Designing a minibinder against a bacterial single-stranded DNA-binding protein

The target is a bacterial single-stranded DNA-binding protein, a member of the family that coats exposed DNA strands during replication and repair. The site spans several β-strands, their neighbouring loops, the start of a helix and the N-terminus.

Target sequence: MSLAKAIVTGTVYRNPEKRFTSSNIAIYSLTLNIGENDEILVRVISKRKALEGILDKVRQGDKILVGGRLQVATSKYLDGSDKRFYEIDASNVELIQSNGANPENITEIEVEQPSMSESSEVDDDEIPF

Starting binder, 81 residues: SNNEETDEVDDEDLDAIDEGAELVYQGDKEGAKKVFAKTAAKFSSKKQKKAFFDLIPVDSPLKDFTDADFAEIDALAAALS

Here is the predicted structure of the unmutated complex.
């Protein structure tokens, strides 16, 4: 790889997307806004199985930390010339702060307070925590 | 359920890609070939090796690897098997 490691924090710009290669390897993709006043968008991809759990839970508006290999990717402008942009091939993702305005996972966690519904200990054999 | 794909690339193999990329960045292309060959030797099938090689980034110094370089990596992997 041509570039060093990067560690960034930012706000998820839109929900992650999951796709599969022809070799059936899952690739997650998301856009992270690492700017405060101006939008500074960085693409994040992940091929790592260890990151699937957290990436399935991350949503637009969440603040996350991403660490990984910084690389350059290429796409095309409308006139056919090359467009280059930075992306991070993630080896680590951490949730820093959930967006409380989103009624999805955060609301589900609050509503799912009963011990049976949580079932993390009782069902540890069946369901990964 | 979706267990480890014993036939597929796993996260440890992605670490090897990162290691090889660092070696190319430092100017040690031959060292990178050895790292990739060591990893490729773990795969028993051409399908598994191809899946690993296809994950090597196209927009990096590893893009300078030619078909001959990949053939050499494959030969080194066979010698290690």
């Amino acid at each position: 790889m041509s570039l060093a490691k990067a560690i960034v924090t930012g706000t998820v710009y839109r929900n992650p997307e999951k796709r599969f290669t022809s070799s059936n390897i899952a690739i997650y993709s998301l856009t992270l806004n690492i700017g405060e006043n101006d939008e500074i968008l960085v693409r994040v991809i992940s091929k790592r199985k260890a990151l699937e759990g957290i990436l399935d839970k991350v949503r637009q508006g969440d603040k996350i930390l991403v660490g990984g290999r910084l690389q350059v990717a290429t796409s095309k402008y409308l006139d056919g010339s090359d467009k280059r942009f930075y992306e991070i091939d993630a080896s680590n993702v951490e949730l820093i702060q959930s967006n409380g305005a989103n009624p999805e996972n955060i609301t589900e966690i609050e509503v799912e307070q009963p011990s049976m519904s949580e079932s993390s200990e009782v069902d540890d054999d069946e369901i990964p925590f | 359920s979706n267990n480890e794909e014993t036939d597929e690339v796993d996260d440890e193999d992605l670490d090897a890609i990162d290691e090889g990329a660092e070696l190319v960045y430092q100017g040690d292309k031959e060292g990178a070939k050895k790292v990739f060959a060591k990893t490729a030797a773990k795969f028993s099938s051409k399908k598994q090796k191809k899946a690993f090689f296809d994950l090597i980034p196209v927009d990096s110094p590893l893009k300078d690897f030619t078909d001959a370089d990949f053939a050499e990596i494959d030969a080194l992997a066979a010698a290690l098997s």

All structures and binding outcomes described here come from computation, and none has been measured. Each variant is made from the best design so far, called the reference, and compared with it. Replacements are always in the binder.

The starting binder is the first reference. In its helix 1, D11 hydrogen bonds to the backbone of target K49 and A50, L14 rests against target K47 and R48, and Y25 lies on target S2. Binder D15 forms a salt bridge with target R48, and D18 with target R48 and R69. Further contacts come from L55 in helix 3 and from the loop residues V9 and D59.

The first variant combines E5Y and L62V, at loop positions that make no lasting contact with the target. After these replacements, the binder is predicted to bind more loosely. It can no longer be placed on the target with confidence. The contacts do not explain the loss, and neither replacement can be singled out.

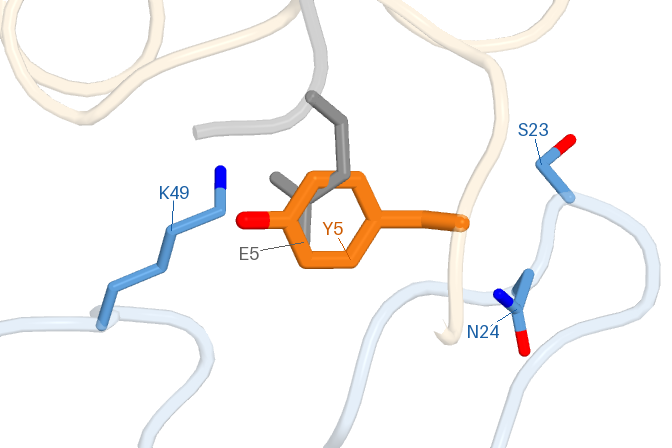
E5Y laid onto the earlier design's pose, with the old side chain in gray, the new one in orange, and target S23, N24 and K49 in blue. Each close-up shows one of several predicted models, with close polar atoms joined by dashes; the text counts only contacts that most of the models share.

D59Q removes the charge from a loop residue that lies against target A73. Computed against the reference, the outcome is negative for binding, and no reliable bound arrangement emerges. Since the site is rich in lysine and arginine, an acid here may supply an attraction that neutral glutamine cannot.

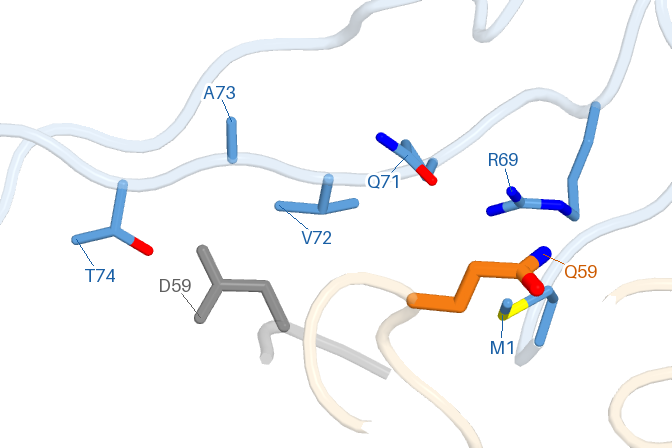
D59Q laid onto the earlier design's pose, near target R69, Q71 and A73.

A51N puts a polar amide in helix 3, where alanine only grazes target S23. Put simply, the replacement is predicted to make the binder stick less tightly. Its position on the target becomes uncertain. Asparagine is larger than alanine and less suited to a helix, and either property could be responsible.

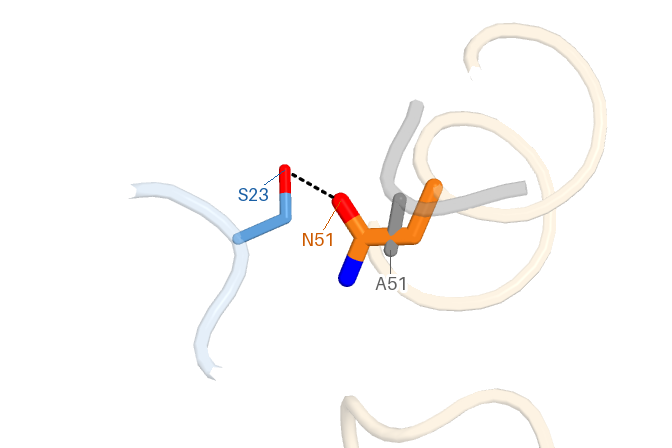
A51N beside target S23.

L14Y places an aromatic ring in helix 1, where leucine sits against target K47 and R48. The predicted consequence for complex formation is a loss, with no dependable pose. Lysine and arginine have long hydrocarbon stems on which leucine can rest, and the bulkier, stiffer tyrosine may fit them poorly.

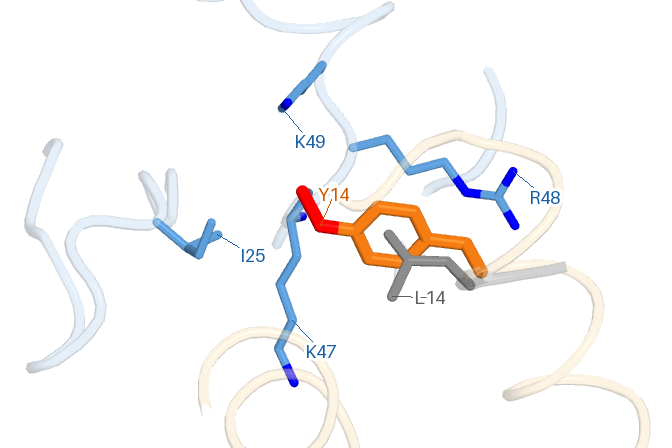
L14Y with target I25, K47, R48 and K49.

L62K adds a positive charge at a loop position with no persistent target contact. After this replacement, the binder is expected to bind about as before. The pose moves and binder E22 comes to rest on target L3, but K62 itself stays out of the interface, which may be why it is tolerated. The starting binder remains the reference.

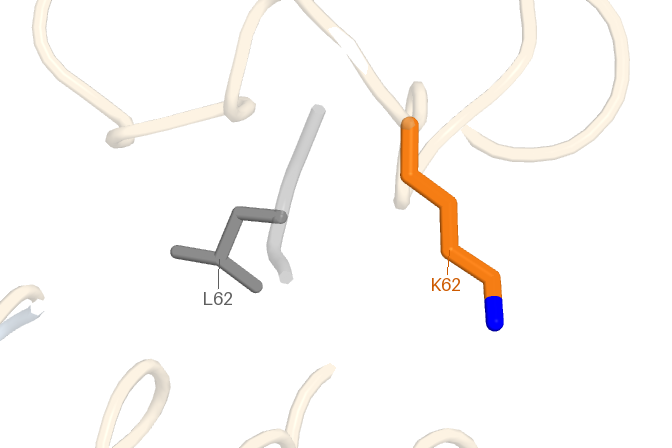
L62K with the old binder laid onto the new pose and no target residue near enough to draw.

The next variant pairs L14Y with D18Q. The leucine contacts target K47 and R48, while the aspartate forms salt bridges with target R48 and R69. The computed outcome is negative for binding, and the complex is poorly defined. Glutamine cannot make those salt bridges, but L14Y is already unfavourable alone, so the separate effect of D18Q is unknown.

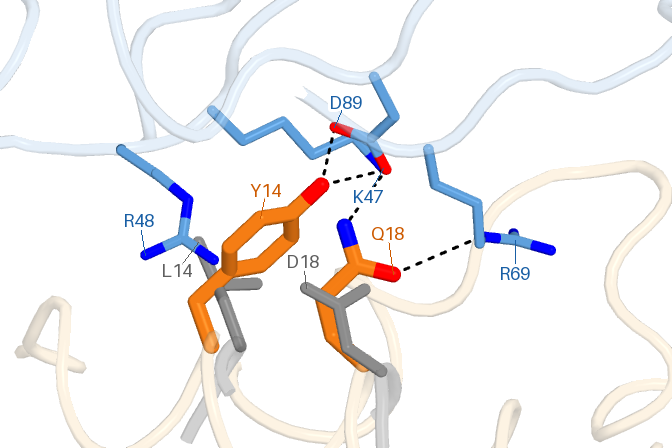
L14Y and D18Q with target K47, R48, R69 and D89.

L55D puts an acid in place of a helix 3 leucine that nestles against target I25 and K47 and has a backbone hydrogen bond to that lysine. In short, the binder is expected to stick less tightly. No trustworthy pose is found. Although a positive charge is nearby, the short, charged aspartate probably cannot substitute for nonpolar contact with isoleucine and the lysine stem.

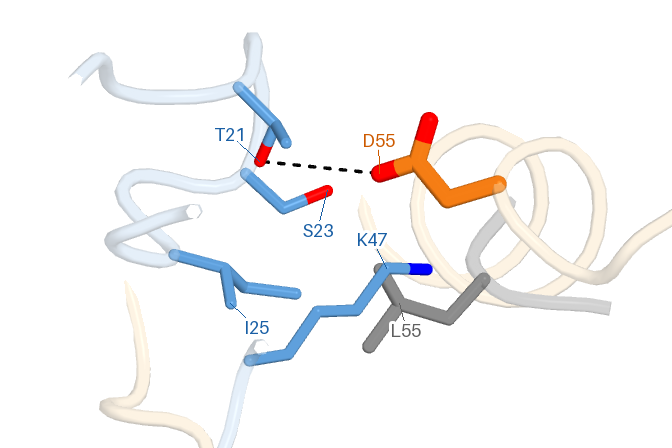
L55D with target T21, S23, I25 and K47.

P61L replaces a loop proline that has no regular contact with the target. For complex formation, the prediction is a gain, and this variant becomes the reference. The binder settles into a different pose, yet L61 makes no steady contact either. The benefit may therefore be indirect: proline restricts the backbone, and removing it could let the loop take a more suitable shape.

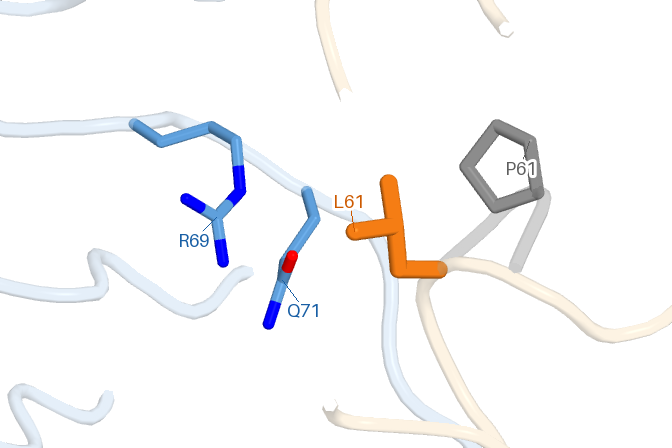
P61L near target R69 and Q71, with the old binder laid onto the new pose.

L14Y is now made in the reference carrying L61, where L14 still lies against target K47 and R48. After the replacement, the binder is predicted to bind far more loosely, and its placement is again unreliable. Tyrosine fares badly in both backgrounds, which suggests a local problem of fit.

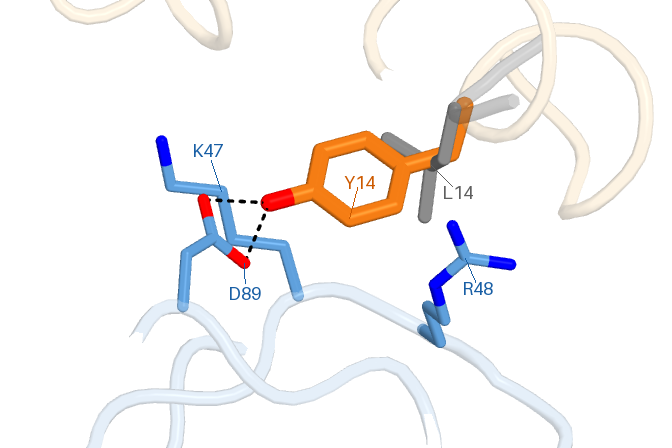
L14Y with target K47, R48 and D89.

A21V enlarges a helix 1 residue that just brushes target R69. Computed against the reference, the outcome is flat for binding. V21 lightly touches target L3 instead, and the backbone hydrogen bond between binder L55 and target K47 disappears. The added bulk seems to find little useful packing, and A21 stays.

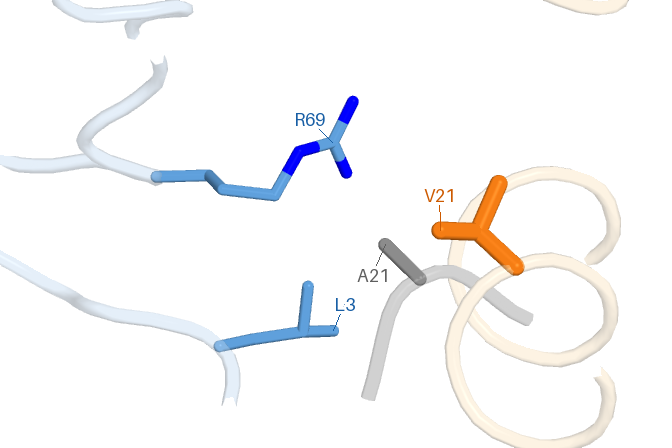
A21V with target L3 and R69.

Y25F and D54E are made together. Binder Y25 lies against target S2 and A4 and has a backbone hydrogen bond to S2, while D54 in helix 3 only skims target S22 and S23. Put simply, the pair is predicted to leave the binder sticking about as before. E54 hydrogen bonds to target T21, S22 and S23, whereas F25 has only faint contact with target M1 and S2. A gain in one place may offset a loss in the other, and the reference is unchanged.

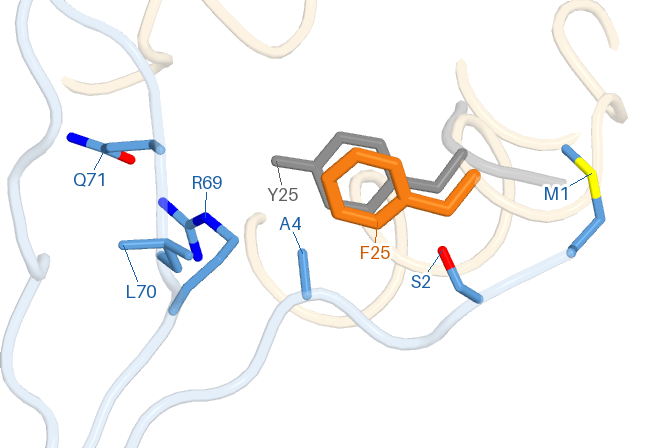
Y25F with target M1, S2, A4 and R69.

Y25F is next combined with P57G. The tyrosine starts from the same contacts with target S2 and A4, and the proline, in helix 3, leans on target Q71. The modelled consequence for complex formation is a gain, and both replacements are carried forward. In a shifted pose, F25 lies along target M1, S2 and L3, while G57 has no lasting contact.

The shift also reaches the start of helix 1. Binder E8 now meets target K49, and V9 and D11 lose their hydrogen bonds to it. Binder D11 trades packing against target R48 for a salt bridge and a backbone hydrogen bond. Removing the proline may let the binder reseat with its phenyl ring against the target's N-terminus, although neither replacement is tested alone.

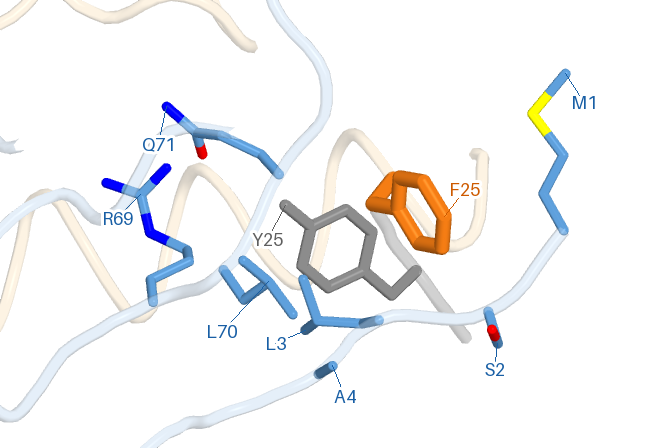
Y25F with target M1, S2, L3, A4 and Q71.

F25V and K50H alter the ring that covers target M1, S2 and L3 and a helix 3 lysine that hydrogen bonds to target S22 and S23. After these replacements, the binder is expected to bind much as it did, and the reference stands. V25 keeps contact with target M1 and S2, H50 scarcely reaches target S23, and binder D11 loses its backbone hydrogen bond to target R48. This suggests that neither the aromatic ring nor the lysine's hydrogen bonds are essential.

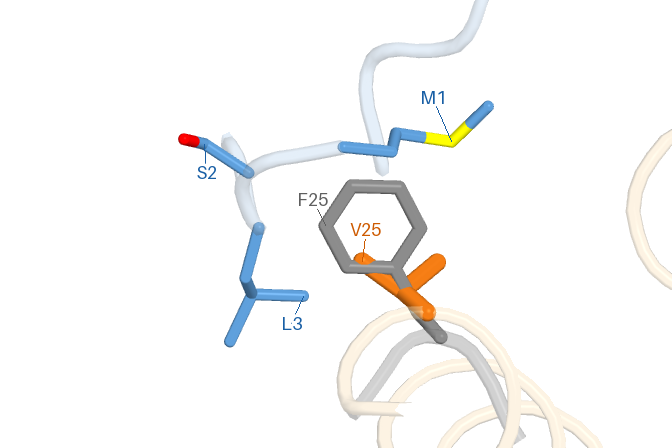
F25V with target M1, S2 and L3.

G57E adds an acidic side chain in helix 3, where glycine makes no sustained target contact. The computed outcome is positive for binding, and E57 joins the reference. The glutamate has no steady partner either. Elsewhere, binder A21 settles against target R69, and D54 stops packing against target S23. Direct contacts do not explain the gain, but glutamate may steady the helix better than flexible glycine, or add long-range attraction to the basic site.

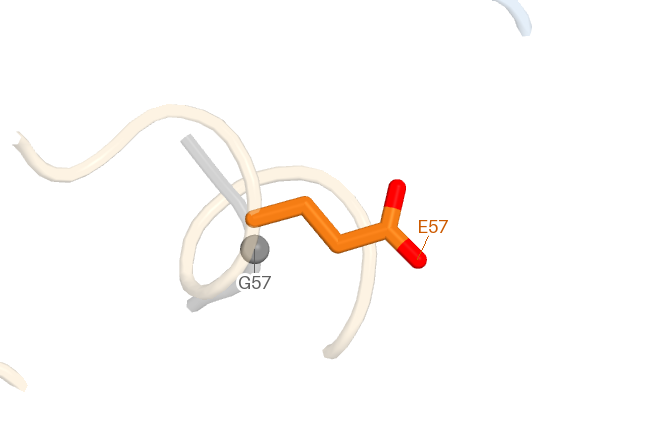
G57E, with no target residue close enough to be shown.

D54E and L61S are made together. In the current reference, D54 touches target T21 and hydrogen bonds to target S22 and S23, and L61 has come to lie against target Q71. In plain terms, the pair is predicted to make the binder stick more tightly, and both are kept. E54 retains the serine hydrogen bonds and also bonds to target T21. S61 stays against target Q71 and hydrogen bonds to target R69.

Packing changes in helix 1 as well: binder D18 meets target R69, F25 exchanges target M1 for A4, and Q26 takes up the contact with M1. Binder D11 loses its salt bridge with target R48, and E22 leaves target L3. The longer reach of glutamate and the hydroxyl of serine plausibly suit these polar partners. Their contributions cannot be separated, and the earlier variant containing D54E shows no predicted gain.

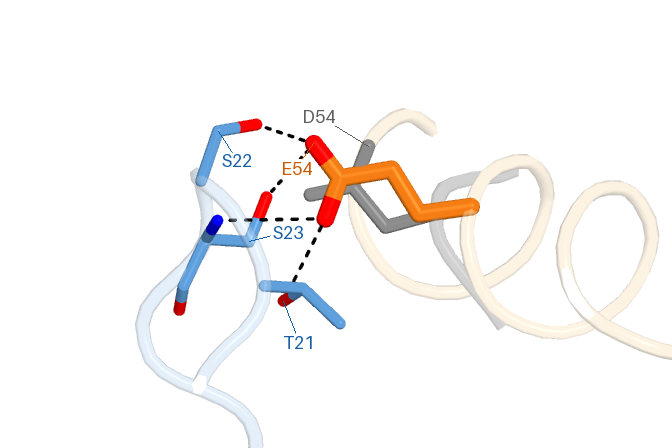
D54E with target T21, S22 and S23.

L14E puts an acid where leucine rests on target K47 and R48. Its predicted consequence for complex formation is a loss, so L14 stays. E14 touches target R48 but loses K47, and forms a salt bridge with neither. Binder D11 regains its salt bridge with target R48, and E22 its contact with target L3. However, F25 leaves target A4, S61 leaves target Q71, and Q26 loses a hydrogen bond to the backbone of target S2. Together with the tyrosine variants, this suggests that the position needs a moderately sized nonpolar side chain despite its charged neighbours.

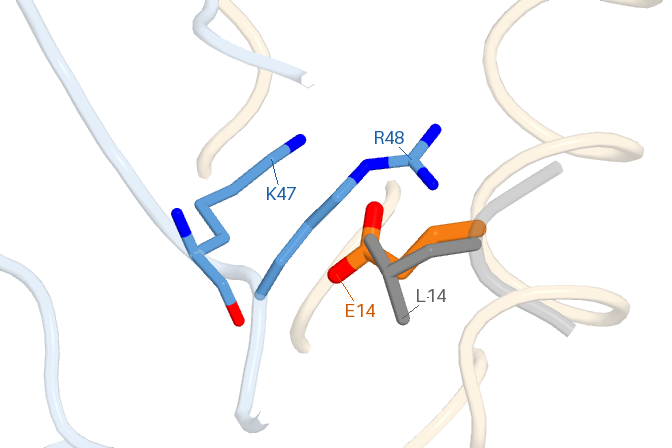
L14E with target K47 and R48.

The best design overall is the reference produced by D54E and L61S. It differs from the start by Y25F, D54E, P57E (by way of glycine) and P61S (by way of leucine). It is predicted to bind far better than the starting binder, and its interface is modelled with confidence.

Final binder sequence: SNNEETDEVDDEDLDAIDEGAELVFQGDKEGAKKVFAKTAAKFSSKKQKKAFFELIEVDSSLKDFTDADFAEIDALAAALS

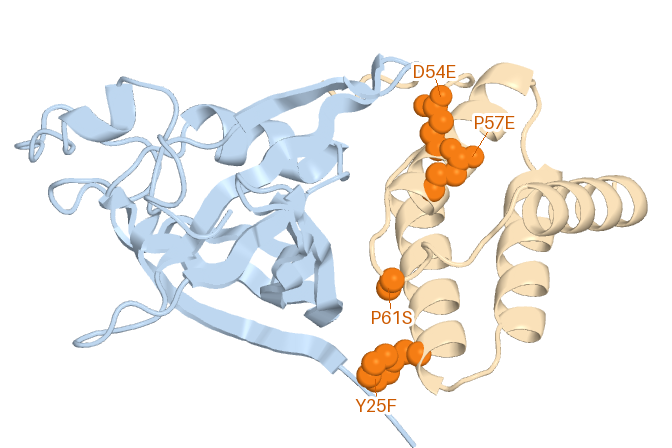
The whole final complex, with the target in pale blue, the binder in pale orange and the side chains that differ from the start as orange spheres.

Against this target, the predictions favour acidic side chains arranged around nonpolar anchors. The anchors are binder L14, on target K47 and R48, and L55, on target I25 and K47, supported by A51 on target I25 and V58 on target I27. Around them, salt bridges join binder E8 to target K49, D15 to R48, D18 to R48 and R69, E22 to K5, and D59 to K47 and R69. Binder D18 and D59 also lie close to target D89, so more negative charge there may not help.

At the edges, the favoured design covers the target's N-terminus with Q26 and a nonpolar residue at position 25. It offers hydrogen-bonding side chains to the polar patches: E54 to target T21, S22 and S23, S60 to target E87, and S61 to target R69. The predictions argue against proline at binder positions 57 and 61, tyrosine or glutamate at 14, asparagine at 51, aspartate at 55 and glutamine at 59. Where a leucine already rests on a target lysine or arginine, they favour keeping that packing over adding an opposite charge.